# Mutations in a minibinder designed against Rhodopseudomonas palustris YbeY

Target, the endoribonuclease YbeY: MSQPRPGHRPDCNGADPDSNFASMTHSARPFTEVVIEADCWQAEASAEATVLRAIETAADAVDADTGGAELAVMLTDDDHIRQLNASFRGKDKPTNVLSFPAAQPEVQPDGAPRMLGDIAIAYQTVRREADDEGKPFDHHLSHLAVHGFLHLVGYDHETEEEAEEMEDAERAILARLGIPDPYAGQDRVS

Starting binder, 87 residues: MSIPEKMMRALKEILYSEEDVERALRAARKTASASELIDYLLEEFGGRSEEGRRLLEEIKREVEEEMSPSEQGRVHRWFGYMAEALR

Here is the predicted structure of the unmutated complex.
Amino acid sequence: MSQPRPGHRPDCNGADPDSNFASMTHSARPFTEVVIEADCWQAEASAEATVLRAIETAADAVDADTGGAELAVMLTDDDHIRQLNASFRGKDKPTNVLSFPAAQPEVQPDGAPRMLGDIAIAYQTVRREADDEGKPFDHHLSHLAVHGFLHLVGYDHETEEEAEEMEDAERAILARLGIPDPYAGQDRVS
Amino acid sequence: MSIPEKMMRALKEILYSEEDVERALRAARKTASASELIDYLLEEFGGRSEEGRRLLEEIKREVEEEMSPSEQGRVHRWFGYMAEALR
């Protein structure tokens, strides 16, 4: 029998995760806007909910100061993401996800939220990759949303050490969602 | 053709130097809206290229006449992302 110990954050109160008081005093989660930009996403009625759960779970796990912040996820298609990829990365090919961490403005407009950035996810590439790997669409979509969110909060994979840290975080977050390790067949760091 | 394509092409048509890119980046950080940023780019750089001016005016019309506030905010951020990419 394991006791979930309140623990070692005794500063104010032993917060109960189910308590409304804890929810009101802890704003660790950002507001996530999901924008459906392509009709093909109609085939996945739960896509918005899937993305929201993935990002909320990721925000809870990274202990980042994302409370009061916002981000946007654009659910788009291969054609549009290819154009973004060409415009921003110089690569004229589709990709599964792009992340754009926002620069903080020098002058914050009155009433404007703090913006983490934008994520774009392409339907056809996600569908194809999920099918090729024999995984549920929702599992793969969750992984890409987590991956994109981690970029917005400062994770990267330019070095082997950075890639290992990011993949470890992804595994841990996906495990909280009940999703199998997406890297189980890939032991080499890229 | 697409909005991101129009935006990047417009910036390449009007920003010729590292200093131009830095000025555009500062404007993206100081302005509150896509329309305000586009007006700045037109005023400061629009005389450099007929194509660049035309694209910016086209984007501004779409922003003001066809986009929701959320979409407008995204265009403003994307100009910043693209200027950063041009550094």

The starting binder met the target mainly through helix 5, whose Trp78, Tyr81 and Met82 lay against a hydrophobic patch including target Met74, Leu84, Phe88 and Phe100. Binder Arg74 and Arg77 formed salt bridges with target Glu37 and Asp118, respectively, while binder Pro4, in helix 1, rested on target Leu84. All structures and mutation outcomes were computed predictions, not measurements.

## Trp78 to Phe

The Trp78 to Phe candidate was built from the starting design and was predicted to be the stronger binder. Tryptophan had contacted target Met74 and Leu84; phenylalanine also reached Phe88, Phe100 and Asp118, suggesting that the smaller ring fitted the patch better. This candidate became the working design.

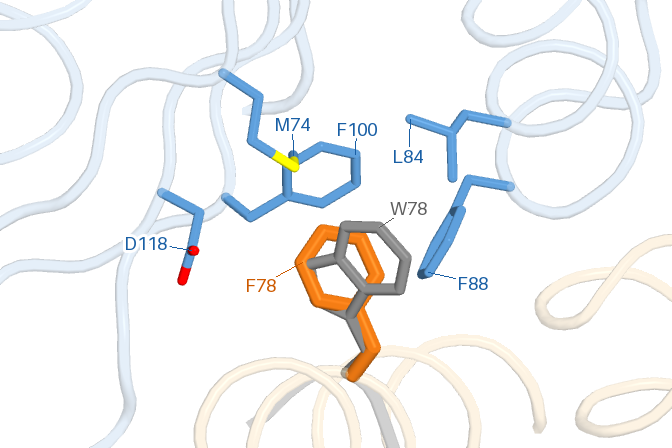
Binder Trp78 (gray) to Phe (orange), with target Met74, Leu84, Phe88, Phe100 and Asp118 (blue). In every panel, a dashed line is a polar contact in that particular model; the text goes by what most predictions agree on, which may be fewer bonds.

## Ile3 to Leu

Once Ile3 was mutated to Leu, predicted binding became tighter, and the mutation was kept. Neither side chain at this helix 1 position touched the target consistently, so the contacts did not explain the gain.

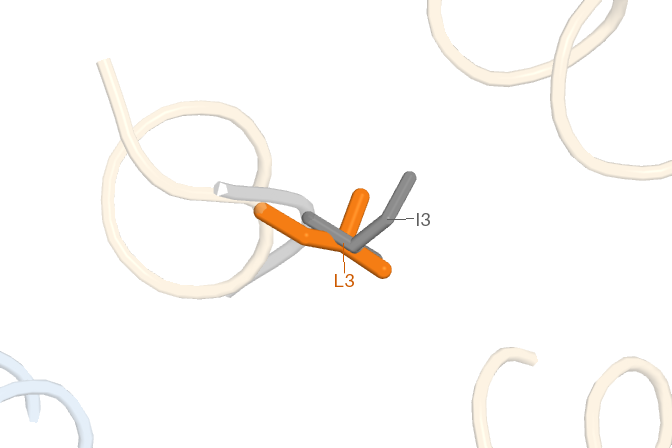
Binder Ile3 to Leu, with no target residue near enough to draw.

## Pro4 to Tyr, Lys12 to Arg and Tyr16 to Arg

With Pro4 to Tyr, Lys12 to Arg and Tyr16 to Arg, the binder was predicted to hold the target about as firmly as the working design. In a shifted pose, binder Tyr4 still met target Leu84 and added packing and a hydrogen bond with His80. Binder Arg12 grazed target Ser87, and loop position 16 still lacked a steady partner. None of the mutations was kept.

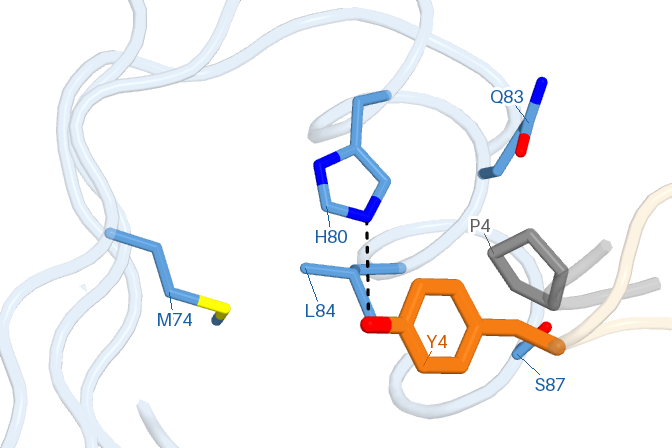
Binder Pro4 to Tyr, with target Met74, His80, Gln83, Leu84 and Ser87.

## Phe78 to Met

The computed effect of Phe78 to Met was a large reduction in target engagement relative to the working design. Of the ring's target partners, methionine retained only Phe88. A flexible chain probably could not replace the broad aromatic face, and binder Phe78 stayed.

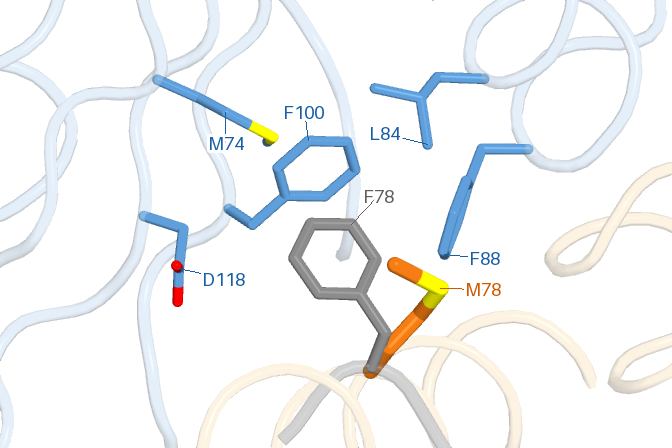
Binder Phe78 to Met, with target Met74, Leu84, Phe88, Phe100 and Asp118.

## Met67 to Asn, Ser70 to Ile and Tyr81 to Arg

The candidate combining Met67 to Asn, Ser70 to Ile and Tyr81 to Arg was predicted to be a far weaker binder and was discarded. It could not be placed reliably on the target. Previously, binder Met67, in a loop, had no steady contact, and binder Ser70 had hydrogen-bonded to target Glu33. Binder Tyr81 had lain against target Phe88, Phe100 and Ala102 while hydrogen-bonding to Asp118. Its loss was a plausible cause, but was not isolated.

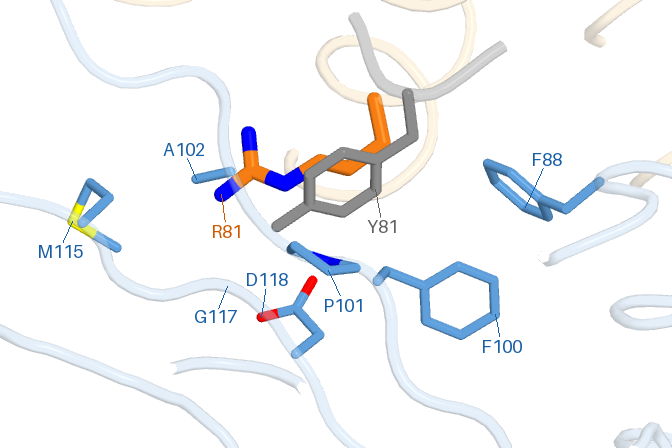
Binder Tyr81 to Arg, with target residues including Phe88, Phe100, Ala102 and Asp118.

## Arg29 to Leu, Ser70 to Met and Arg74 to Lys

Once Arg29 to Leu, Ser70 to Met and Arg74 to Lys were introduced, modelled binding tightened, and all three were carried forward. Binder Leu29, in helix 2, settled against target Ala103, which arginine had only brushed. In helix 5, position 70 traded its hydrogen bond to target Glu33 for nonpolar contact with Val35. Binder Lys74 preserved the salt bridge to target Glu37 and the contact with Met74. Added hydrophobic packing may have helped, although the individual contributions were unresolved.

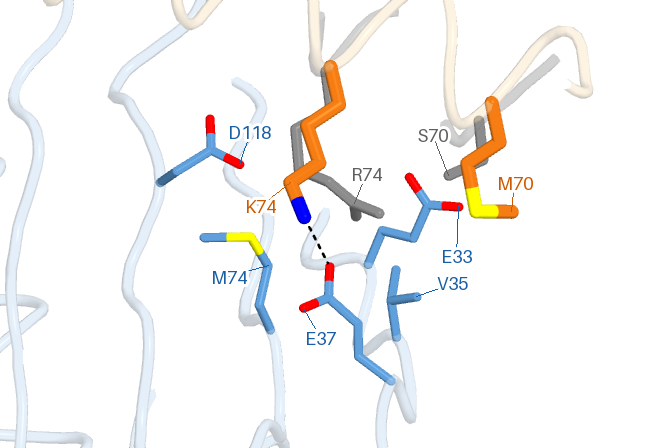
Binder Arg74 to Lys and Ser70 to Met, with target Glu33, Val35, Glu37, Met74 and Asp118.

## Lys74 to Ile

With Lys74 to Ile, the binder was expected to hold the target far less firmly. The salt bridge to target Glu37 disappeared, and in a different pose isoleucine occupied the patch formerly covered by binder Phe78. The positive charge may have helped position helix 5, and lysine was retained.

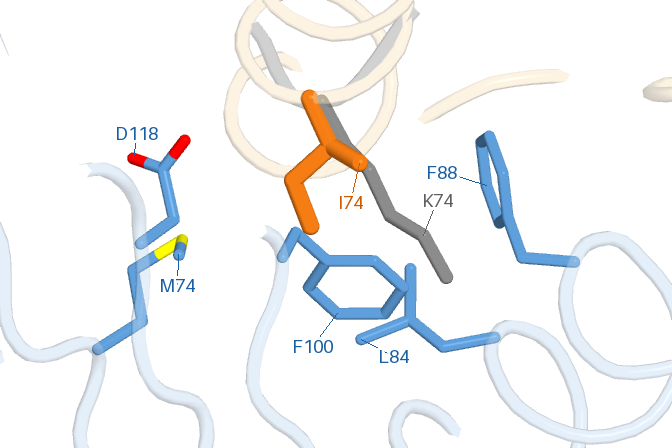
Binder Lys74 to Ile, the earlier binder superposed on the new pose, with target Met74, Leu84, Phe88, Phe100 and Asp118.

## Pro4 to Gln

Pro4 to Gln greatly reduced predicted engagement and was not kept. Glutamine still touched target Leu84, but packing was lost elsewhere, including between binder Ser2 and target Gln83 and between binder Ala85 and target Phe88. Because tyrosine had been tolerated here alongside other mutations, the position may have needed a nonpolar surface more than proline itself.

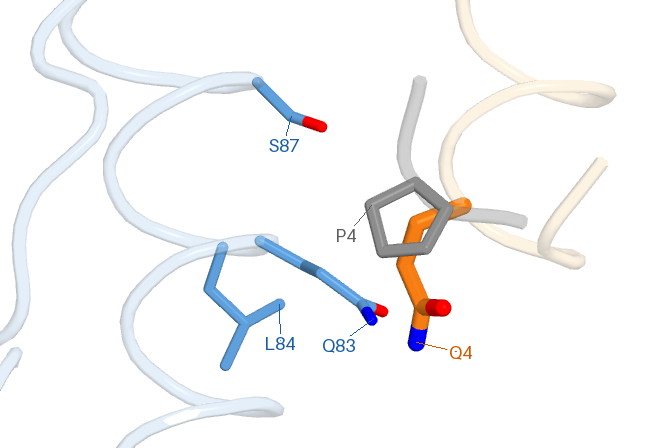
Binder Pro4 to Gln, with target Gln83, Leu84 and Ser87.

## Phe78 to Trp

Built from the working design, the Phe78 to Trp candidate was predicted to bind much more weakly and was dropped. This time tryptophan reached the same target residues as phenylalanine, but binder Ser2, Pro4 and Lys74 lost their packing against target Gln83, Leu84 and Met74, respectively. The bulkier ring may have been accommodated at its neighbors' expense.

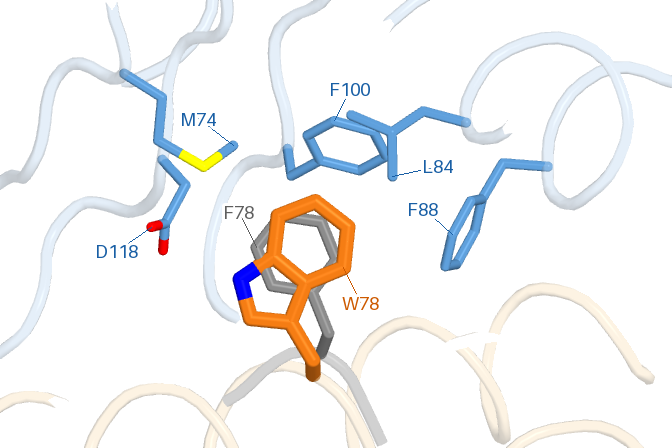
Binder Phe78 to Trp, with target Met74, Leu84, Phe88, Phe100 and Asp118.

## Phe78 to Lys

Once Phe78 was changed to Lys, computed binding became far weaker, so phenylalanine remained. No dependable pose emerged. Burying a charge in the largely hydrophobic patch the ring had covered would probably have been costly, even near target Asp118.

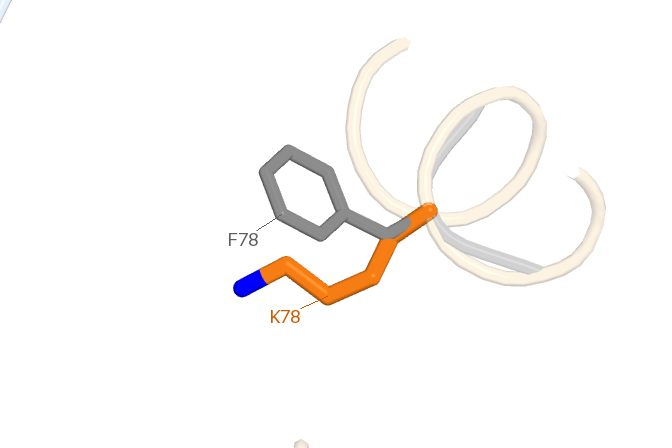
Binder Phe78 to Lys, the earlier binder superposed on the new pose, with no target residue near enough to draw.

## Met8 to Gln

With Met8 to Gln in helix 1, the predicted hold on the target was much looser, and the mutation was set aside. Methionine had only skimmed target Ser87, whereas glutamine lay against it and hydrogen-bonded to its backbone. However, binder Ser2, Pro4 and Met70 lost their packing against target Gln83, Leu84 and Val35, which may have outweighed the new bond.

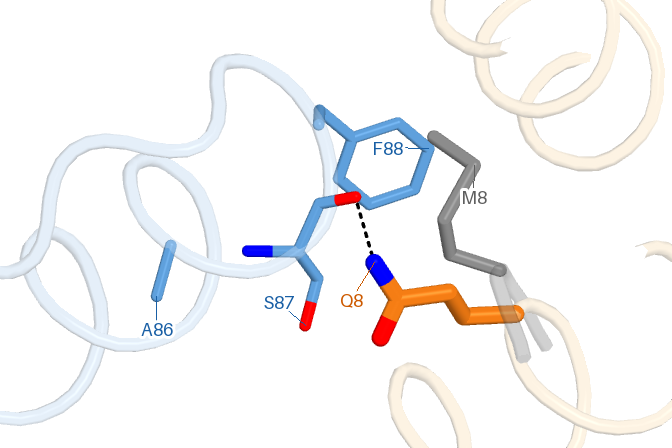
Binder Met8 to Gln, with target Ala86, Ser87 and Phe88.

## Lys74 to Arg, Phe78 to Trp and Met82 to Phe

Together, Lys74 to Arg, Phe78 to Trp and Met82 to Phe sharply reduced modelled engagement, and none was adopted. Binder Arg74 kept the salt bridge to target Glu37 but not the contact with Met74. Binder positions 78, 81 and 82 all lost contact with target Phe88, the new Phe82 meeting target Ser87 instead. Crowding by the larger side chains was possible, but no single mutation could be blamed.

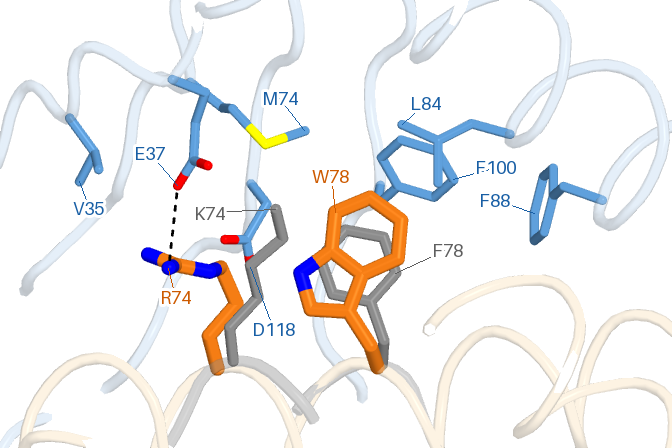
Binder Phe78 to Trp and Lys74 to Arg, with target residues including Glu37, Met74, Leu84, Phe88 and Phe100.

## Glu5 to Tyr

The Glu5 to Tyr candidate was predicted to bind far more weakly than the working design and was discarded. In helix 1, glutamate's marginal contact with target Ser87 gave way to hydrogen bonds from the binder backbone at positions 4 and 5. Binder Leu29 lost contact with target Ala103, but these modest changes did not readily explain so large a decline.

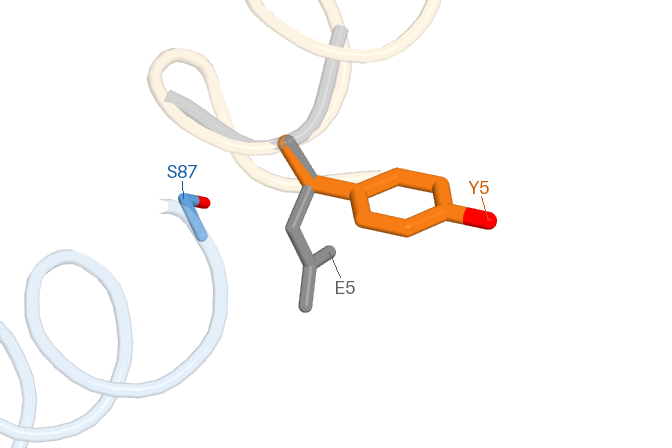
Binder Glu5 to Tyr, with target Ser87.

## Tyr81 to Trp

Once Tyr81 was replaced by Trp, predicted binding weakened greatly, and the working design stood. The candidate had no reliable placement. Tyrosine had combined aromatic packing with hydrogen bonds to the side chain and backbone of target Asp118. Tryptophan, larger and lacking the hydroxyl, probably could not reproduce that arrangement.

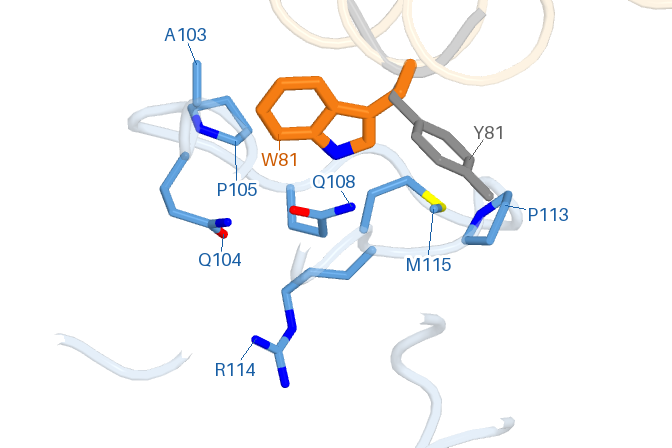
Binder Tyr81 to Trp, the earlier binder superposed on the new pose, with target residues including Ala103, Gln104, Pro105 and Met115.

## Final design and target preferences

The best design carried Ile3 to Leu, Arg29 to Leu, Ser70 to Met, Arg74 to Lys and Trp78 to Phe. It had a confidently modelled interface and was predicted to bind far better than the starting binder.

Final sequence: MSLPEKMMRALKEILYSEEDVERALRAALKTASASELIDYLLEEFGGRSEEGRRLLEEIKREVEEEMSPMEQGKVHRFFGYMAEALR

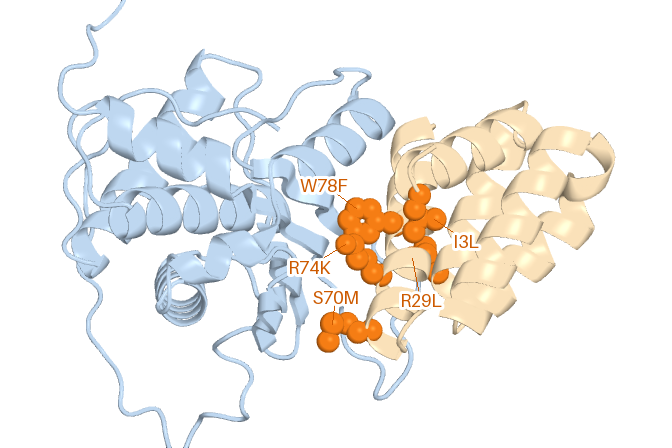
The final complex, with the target pale blue, the binder pale orange and side chains differing from the start as orange spheres.

The predictions favored two aromatic anchors on binder helix 5: Phe78 against target Met74, Leu84, Phe88 and Phe100, and Tyr81 linking that patch to target Asp118. Positive side chains at binder positions 74 and 77 paired with target Glu37 and Asp118. Around this core, nonpolar binder Pro4, Leu29, Met70 and Met82 met target Leu84, Ala103, Val35 and Phe88, respectively, although of these binder positions only 4 was varied alone. Leucine was preferred to isoleucine at binder position 3 for reasons that remained unclear.

In the binder, the predictions disfavored larger, flexible or charged replacements for Phe78, tryptophan at 81, uncharged isoleucine at 74, glutamine at 4 or 8, and tyrosine at 5. New hydrogen bonds at the edge of the site brought no predicted gain when existing packing was lost.